# Shaping a minibinder against a Flavobacteriaceae DUF2384 protein

A phenylalanine sits on a helix of the target, a DUF2384 domain-containing protein from Flavobacteriaceae, offering its aromatic ring to a 70-residue minibinder. Every structure and outcome here is computed rather than measured, with shifts in binding reflecting how a structure prediction model rates each mutant's interface.

Target sequence: MKSAPKSYPIATKLPDQVNEAAVLSYLSTETVTIFSLDTLREMALFNEAVIADWLNVNVKTLRNYKNKNTVIKDHVQEKIVLLLSLFKHGKQVFGDYKAFSTWLETNNFFFDNKAPVSFLTTFSGVLFTDDRLTALEYGDNV

Starting binder: MSEEERAAIKQAIKHLKALIKSLEANVKKRKKRLAASGGGNEEEEARIKRLQRVIRNLKEELKLLEAALQ

Here is the predicted structure of the unmutated complex.
Amino acid sequence: MKSAPKSYPIATKLPDQVNEAAVLSYLSTETVTIFSLDTLREMALFNEAVIADWLNVNVKTLRNYKNKNTVIKDHVQEKIVLLLSLFKHGKQVFGDYKAFSTWLETNNFFFDNKAPVSFLTTFSGVLFTDDRLTALEYGDNV
Amino acid sequence: MSEEERAAIKQAIKHLKALIKSLEANVKKRKKRLAASGGGNEEEEARIKRLQRVIRNLKEELKLLEAALQ
Repeated sequence: MKSAPKSYPIATKLPDQVNEAAVLSYLSTETVTIFSLDTLREMALFNEAVIADWLNVNVKTLRNYKNKNTVIKDHVQEKIVLLLSLFKHGKQVFGDYKAFSTWLETNNFFFDNKAPVSFLTTFSGVLFTDDRLTALEYGDNV
Repeated sequence: MSEEERAAIKQAIKHLKALIKSLEANVKKRKKRLAASGGGNEEEEARIKRLQRVIRNLKEELKLLEAALQ
């Protein structure tokens, strides 16, 4: 009787690739809503300040997205989709979102001894982080 | 290197070791569950192999951090 944990319909449709083309393809048929943002908050297990920083908005703006009349700007929608796709991949690599989030918070040699979480403020930083996930997944076996 | 840079590397080593240990525990738990179910779950076996690769590669990253302290 107990159903599976509530799956967010957005999560099942998220791009398998973390890149601009995949984000744009998703947005051609889907709309980013407050549910998209709530999904990111639940996947990431990070506070509002961190998420606002990723989206290049202040915390007040982030909170205002809960208002039905608030329009989420296109570049913010694109970033939300990109981040959701990153977390999808991170979960695949680490087995769960908590392990992935722990890795994101751990200072890393390839991130100039900084935590990968601090690189998620830019599109290119998210792409770099995803490249490092792929490297962990398959490694430099050579 | 600066004292601050050295401290950051030492903290990264500590945290990375803890993450690796956590992932090793996860692998051990998954192997136990797989054995208890009789094995043969190809999807779970693939997930275990993936985690083992991740752990191996994190250990290589740990070596890089340790070398940087020299």

That phenylalanine is target F94, touched by L23 on the binder's first helix and by L51 and V54 on its second. The second helix continues past target L136 to the loop bearing F109 and F110, while the first passes target T102, W103 and N107. Each mutant is made from the incumbent, the best design so far, and compared with it.

## R53->F and L65->K

Put simply, R53->F with L65->K is predicted to make this binder stick far less tightly. In the incumbent's second helix, R53 hydrogen-bonds to the backbone of target E137, and L65 rests against target F109. The mutant has no reliable placement. Phenylalanine cannot donate that bond, and lysine brings charge to an oily contact, so either could be responsible.

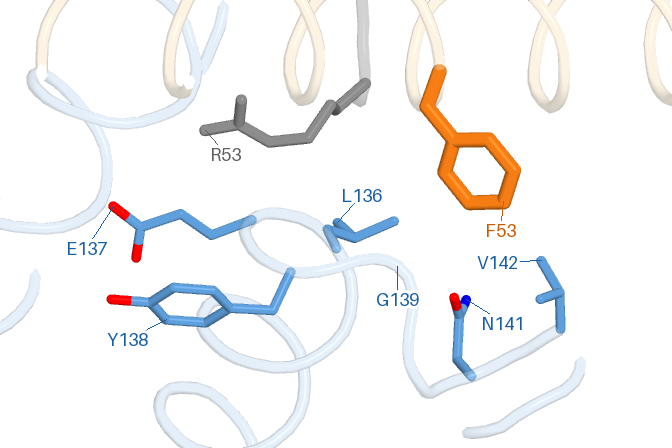
R53->F near target L136, E137 and Y138, with the old side chain gray, the new one orange and target residues blue. The close-ups each come from a single predicted structure, whose polar contacts are dashed; the text follows the consensus of the predictions, so the two can differ.

## N57->L and L58->I

N57->L with L58->I probably impairs binding severely. Both second-helix residues touch target L136, and N57 also hydrogen-bonds to the backbone of target A135 and L136. Leucine lacks the amide for this, while isoleucine moves a branch closer to the binder's backbone. The model cannot settle on a complex.

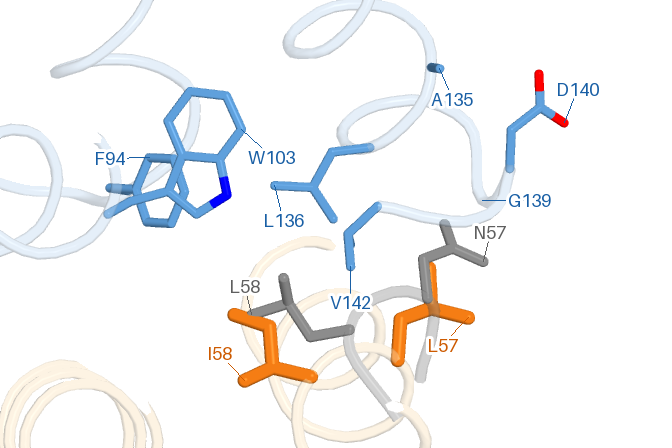
N57->L and L58->I beside target A135 and L136.

## L58->Y and E61->W

Should L58->Y and E61->W be adopted, the target is expected to be held much more weakly. Binder L58 meets target L136, and E61, a turn along, touches target F110 and hydrogen-bonds to target N108. Two large rings may crowd this stretch, though no dependable structure emerges to confirm it.

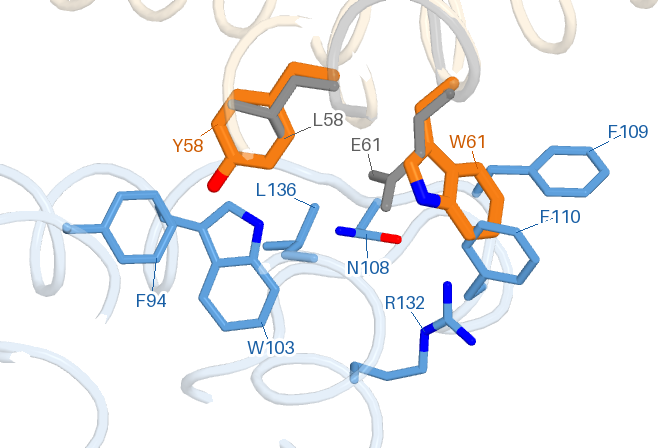
L58->Y and E61->W, laid onto the earlier pose, near target N108, F110 and L136.

## L51->V

The L51->V change seems to hurt predicted binding badly. Valine still touches target F94, as leucine does, but binder R50 loses its close packing with target E137, and binder R47 comes near the like-charged target K91. The shorter side chain may seat the second helix less well.

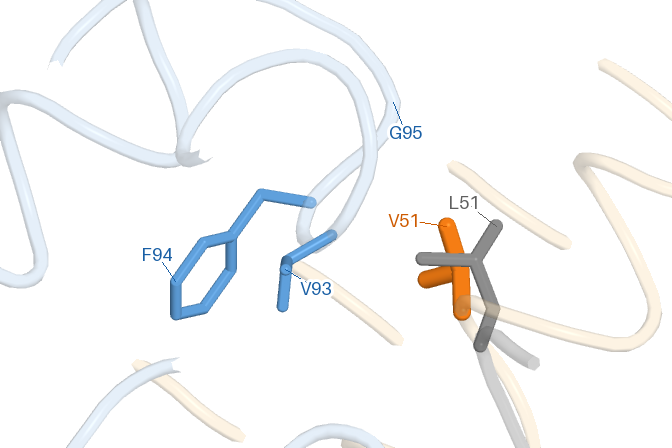
L51->V beside target V93, F94 and G95.

## H15->Y and E61->I

Once H15->Y and E61->I are made, the binder is predicted to grip far more loosely than the incumbent. H15, on the first helix, leans on target T106. Tyrosine adds bulk there, while isoleucine cannot reproduce E61's hydrogen bond to target N108. The mutant's placement is uncertain, and the two effects cannot be separated.

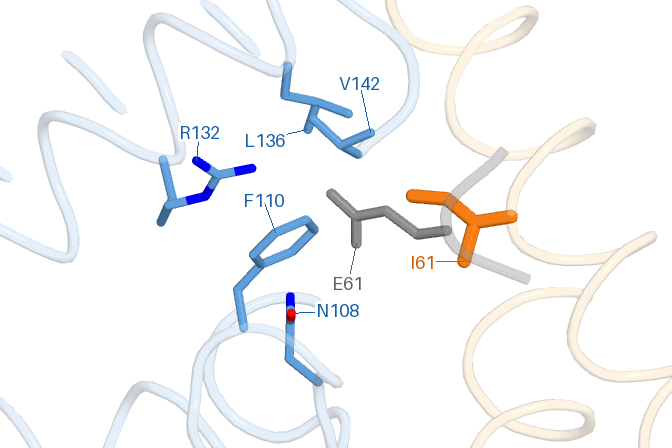
E61->I near target N108, F110 and R132.

## K10->E and R47->Q

Put simply, K10->E with R47->Q makes the modelled binder stick more tightly. Position 10, on the first helix, has no lasting target contact before or after. On the second helix R47 has none either, but Q47 hydrogen-bonds to the backbone of target Q92. That bond is a plausible explanation, although the pair also lowers the binder's net charge and neither change is tested alone. Both enter the incumbent.

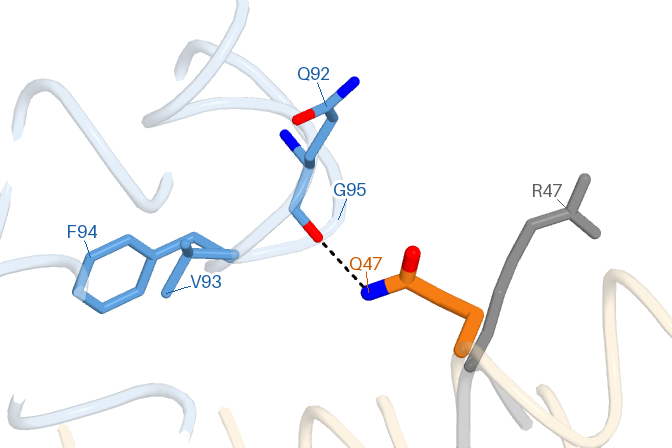
R47->Q beside target Q92, V93, F94 and G95.

## V54->I and L58->I

V54->I with L58->I probably weakens binding greatly. In the incumbent, V54 nestles among target V93, F94 and L136, with binder L58 also against L136. Both changes preserve hydrophobic character, yet no convincing complex forms, suggesting that shape matters in this patch.

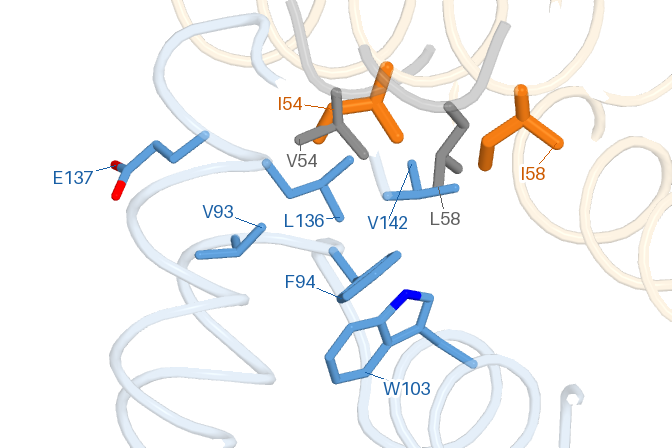
V54->I and L58->I near target V93, F94 and L136.

## N26->Y and V54->Y

Should N26->Y and V54->Y be adopted, the model expects a far weaker hold. First-helix N26 only grazes target D96, whereas V54 lies at the heart of the hydrophobic patch. A tyrosine may not fit there, but the mutant is too poorly placed to assign blame.

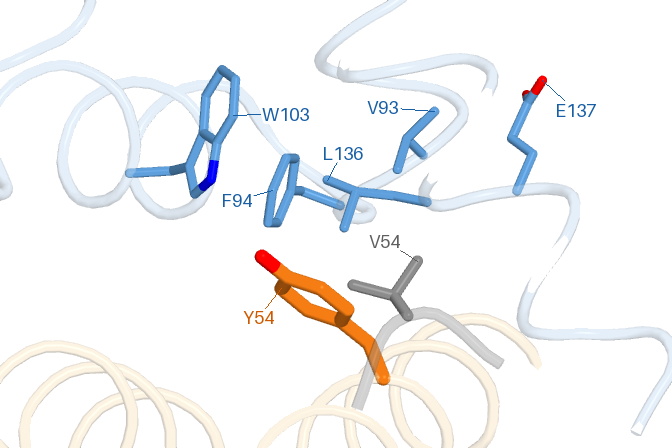
V54->Y among target V93, F94 and L136.

## L19->G and E61->K

The L19->G and E61->K changes seem to hurt predicted binding heavily. First-helix L19 lies against target T102 and W103, and E61 against target F110. Glycine removes the leucine's packing surface and can loosen a helix, while lysine reverses the charge near target R132. No trustworthy arrangement results.

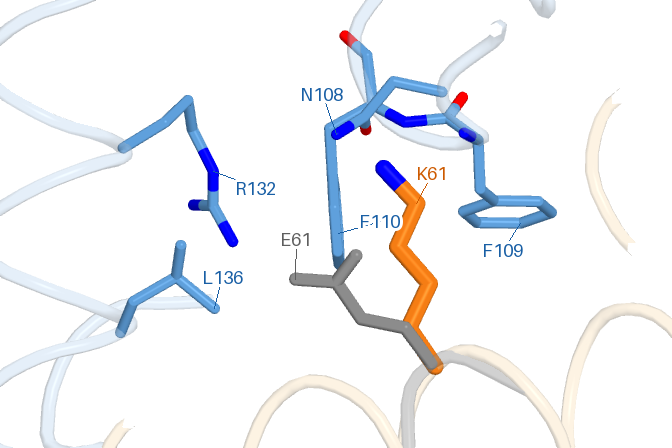
E61->K, laid onto the earlier pose, near target F110 and R132.

## L19->K and R50->N

Once L19->K and R50->N are made, the computed grip is much looser than the incumbent's. Second-helix R50 forms a salt bridge with target E137, hydrogen-bonds to the backbone of target Q92 and touches target V93. Asparagine has neither its reach nor its charge, and K19 puts a charge where leucine meets target W103. The mutant finds no clear position.

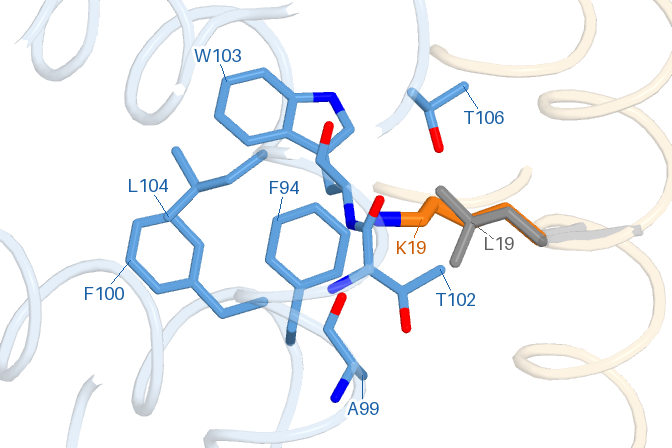
L19->K, laid onto the earlier pose, near target T102 and W103.

## Q11->H and V54->T

Put simply, Q11->H with V54->T is predicted to make the binder stick far less tightly. First-helix Q11 hydrogen-bonds to target N107, which histidine may not reach in the same way. Threonine keeps V54's shape but brings a hydroxyl to target V93, F94 and L136. With the complex unresolved, either could matter.

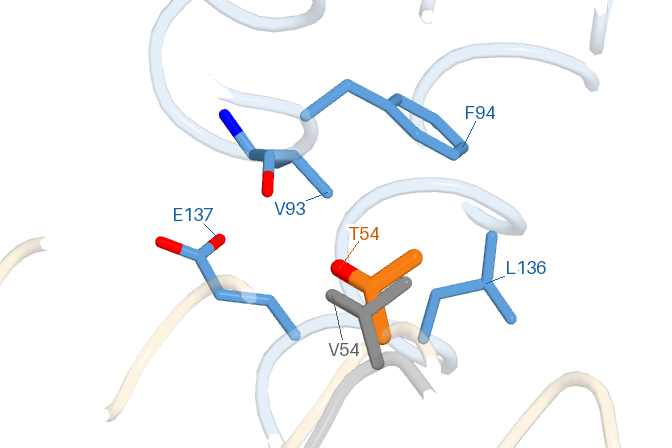
V54->T, laid onto the earlier pose, among target V93, F94 and L136.

## L58->F

L58->F probably impairs binding sharply. The ring keeps leucine's contact with target L136 and also reaches target F94. However, binder V54 loses F94, binder N57 loses its hydrogen bond to target A135, and binder A12 leaves target N107. The extra bulk appears to gain its contact by displacing others.

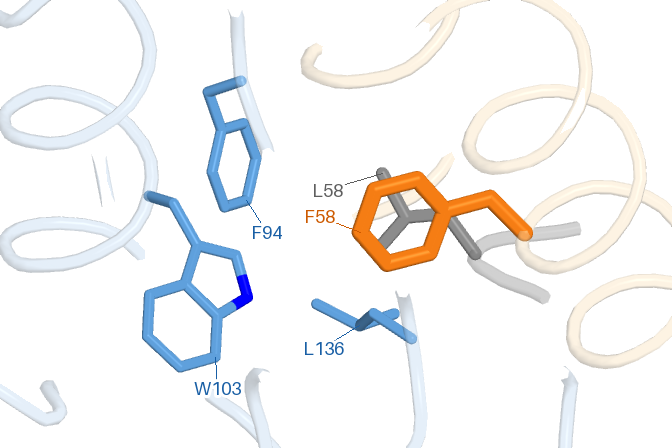
L58->F beside target F94, W103 and L136.

## V54->W

Should V54->W be adopted, the target is predicted to be held far more weakly. Valine fits among target V93, F94 and L136, but with tryptophan the model finds no credible complex. This change comes alone, so it gives the clearest hint that position 54 has little spare room.

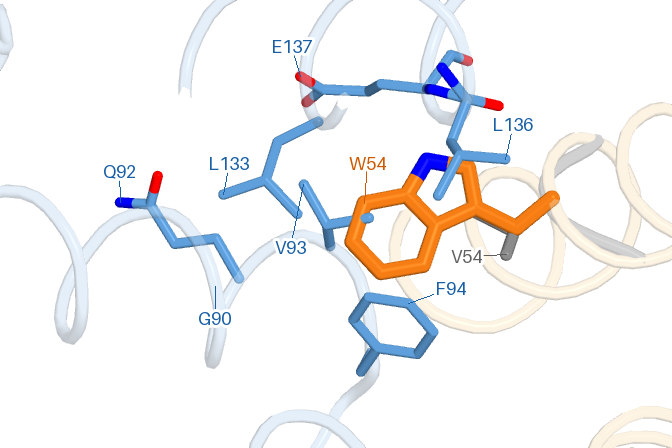
V54->W, laid onto the earlier pose, among target V93, F94 and L136.

## A12->V

The A12->V change seems to do essentially nothing to predicted binding. Like alanine, valine touches target N107 from the first helix. Binder L19 gains target A99, but R50 loses its contacts with target Q92 and V93, and N57 its hydrogen bond to target A135. Gains and losses may cancel, and the incumbent stays.

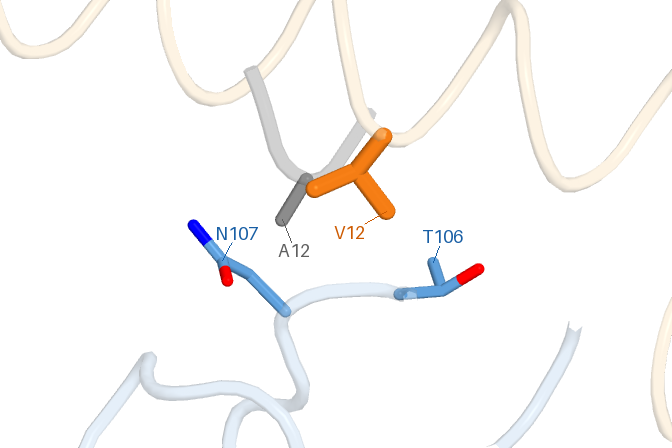
A12->V beside target T106 and N107.

## A12->G

Once A12->G is made, the binder is expected to grip more tightly than the incumbent. Glycine only brushes target T106 and N107, but the backbone of binder A8 now hydrogen-bonds to N107, and binder I9 meets target N113. Removing the side chain may let the helix settle against this loop, an opening that neither alanine nor valine provides. G12 joins E10 and Q47 in the incumbent.

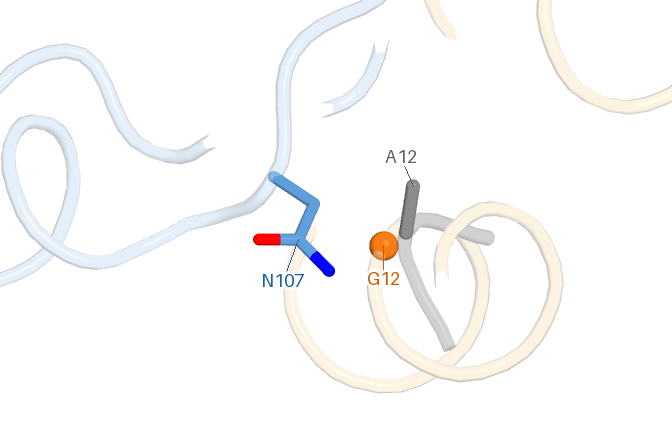
A12->G beside target N107.

## L23->D

Put simply, L23->D makes the binder stick far less tightly in the prediction. L23 sits against target F94, whereas aspartate scarcely reaches F94 or A99. A short, charged side chain is likely a poor partner for this nonpolar surface.

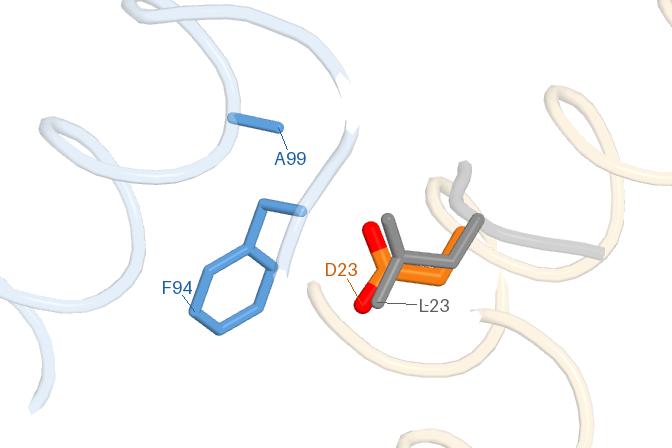
L23->D near target F94 and A99.

## L16->I and L23->F

L16->I with L23->F probably damages binding severely. First-helix position 16 loses its faint touch on target T106, while F23 spreads from target F94 to A99, T102 and W103. The binder shifts: A8 bonds to target N113 instead of N107, I9 moves to target F109, and H15 meets N107 as Q11 loses its bond there. The larger ring may force this rearrangement, though I16 could contribute.

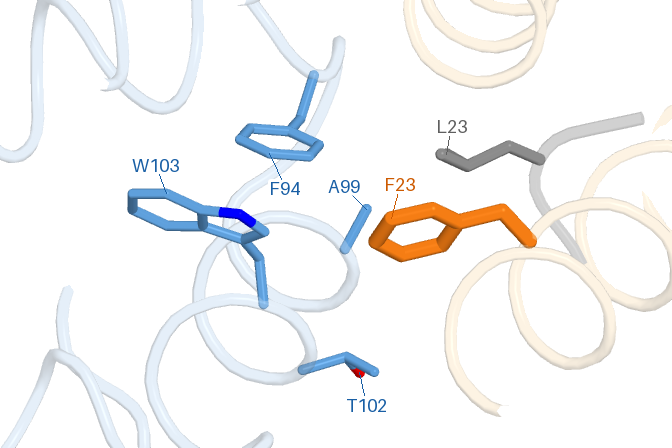
L23->F among target F94, A99, T102 and W103.

## I9->Q

Should I9->Q be adopted, the modelled hold on the target is weaker. I9 sits against target N113, which glutamine only skims. Binder L16 gains target T106, but A8 and Q11 lose their hydrogen bonds to target N107. Isoleucine may steady this end of the first helix, even against a polar partner.

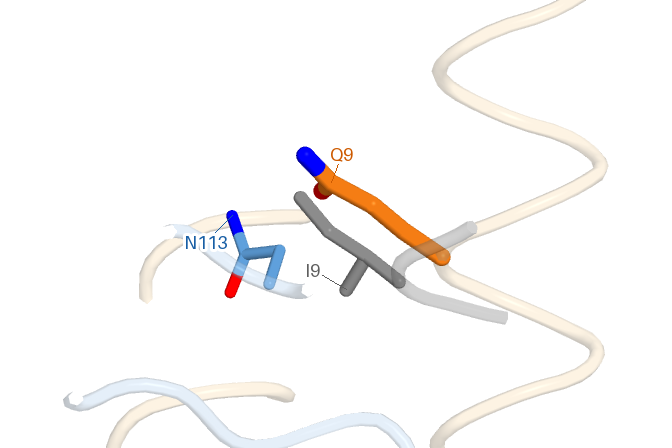
I9->Q beside target N113.

## L51->K and L64->Y

The L51->K and L64->Y changes seem to hurt predicted binding greatly. K51 gives up target F94 and merely grazes V93 and G95, while Y64, late in the second helix, keeps leucine's contacts with target F109 and F110. Binder L19 and L58 now reach F94, but A8, I9 and Q11 lose their links to target N107 and N113. Lysine is the likelier culprit, given the result with L51->V, but it is not isolated.

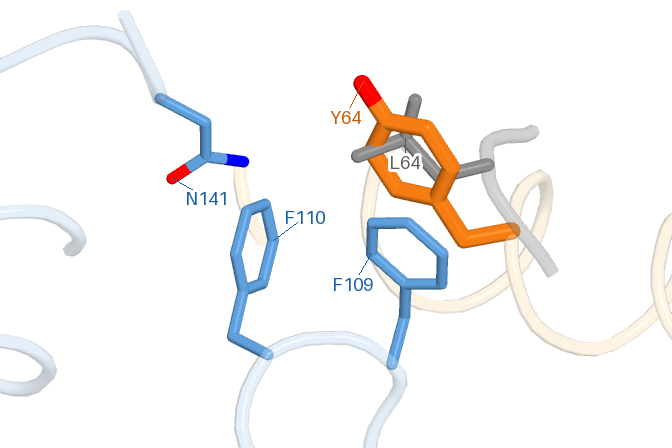
L64->Y beside target F109 and F110.

## The resulting design

The best design carries K10->E, A12->G and R47->Q. It is predicted to bind far better than the start, with a confidently modelled interface.

Final binder: MSEEERAAIEQGIKHLKALIKSLEANVKKRKKRLAASGGGNEEEEAQIKRLQRVIRNLKEELKLLEAALQ

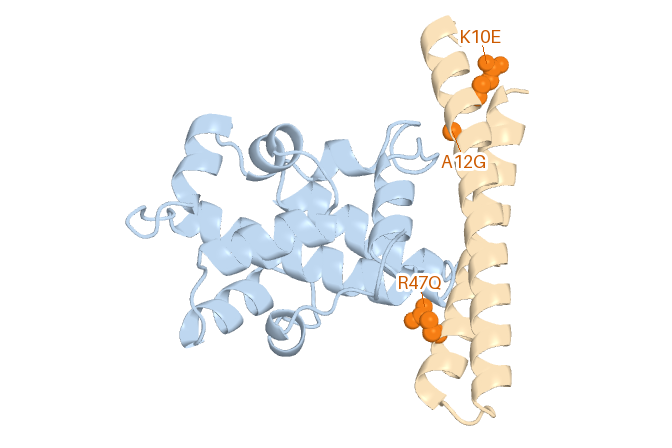
The whole final complex, with the target pale blue, the binder pale orange and the side chains that differ from the start as orange spheres.

## What this target wants

The predictions favor a closely fitted, aliphatic center: binder L23, L51, V54 and L58 around target V93, F94 and L136. Binder L19 covers target T102 and W103, and L64 and L65 meet the F109–F110 loop, although these leucines are only changed in pairs with other residues.

Around that center, the favored design has polar side chains that reach the target's backbone: R30 to G95, Q47 and R50 to Q92, R53 to E137, and N57 to A135 and L136. Binder R50 and E61 also form salt bridges with target E137 and R132, respectively. At the target's N107–N113 loop, the predictions prefer glycine at binder position 12 and isoleucine at 9, with A8 and Q11 hydrogen-bonding to N107.

They disfavor large rings at binder positions 54 and 58, a shorter side chain at 51 and a negative charge at 23. The modelled gains come from the rim of the interface, with the hydrophobic center left intact.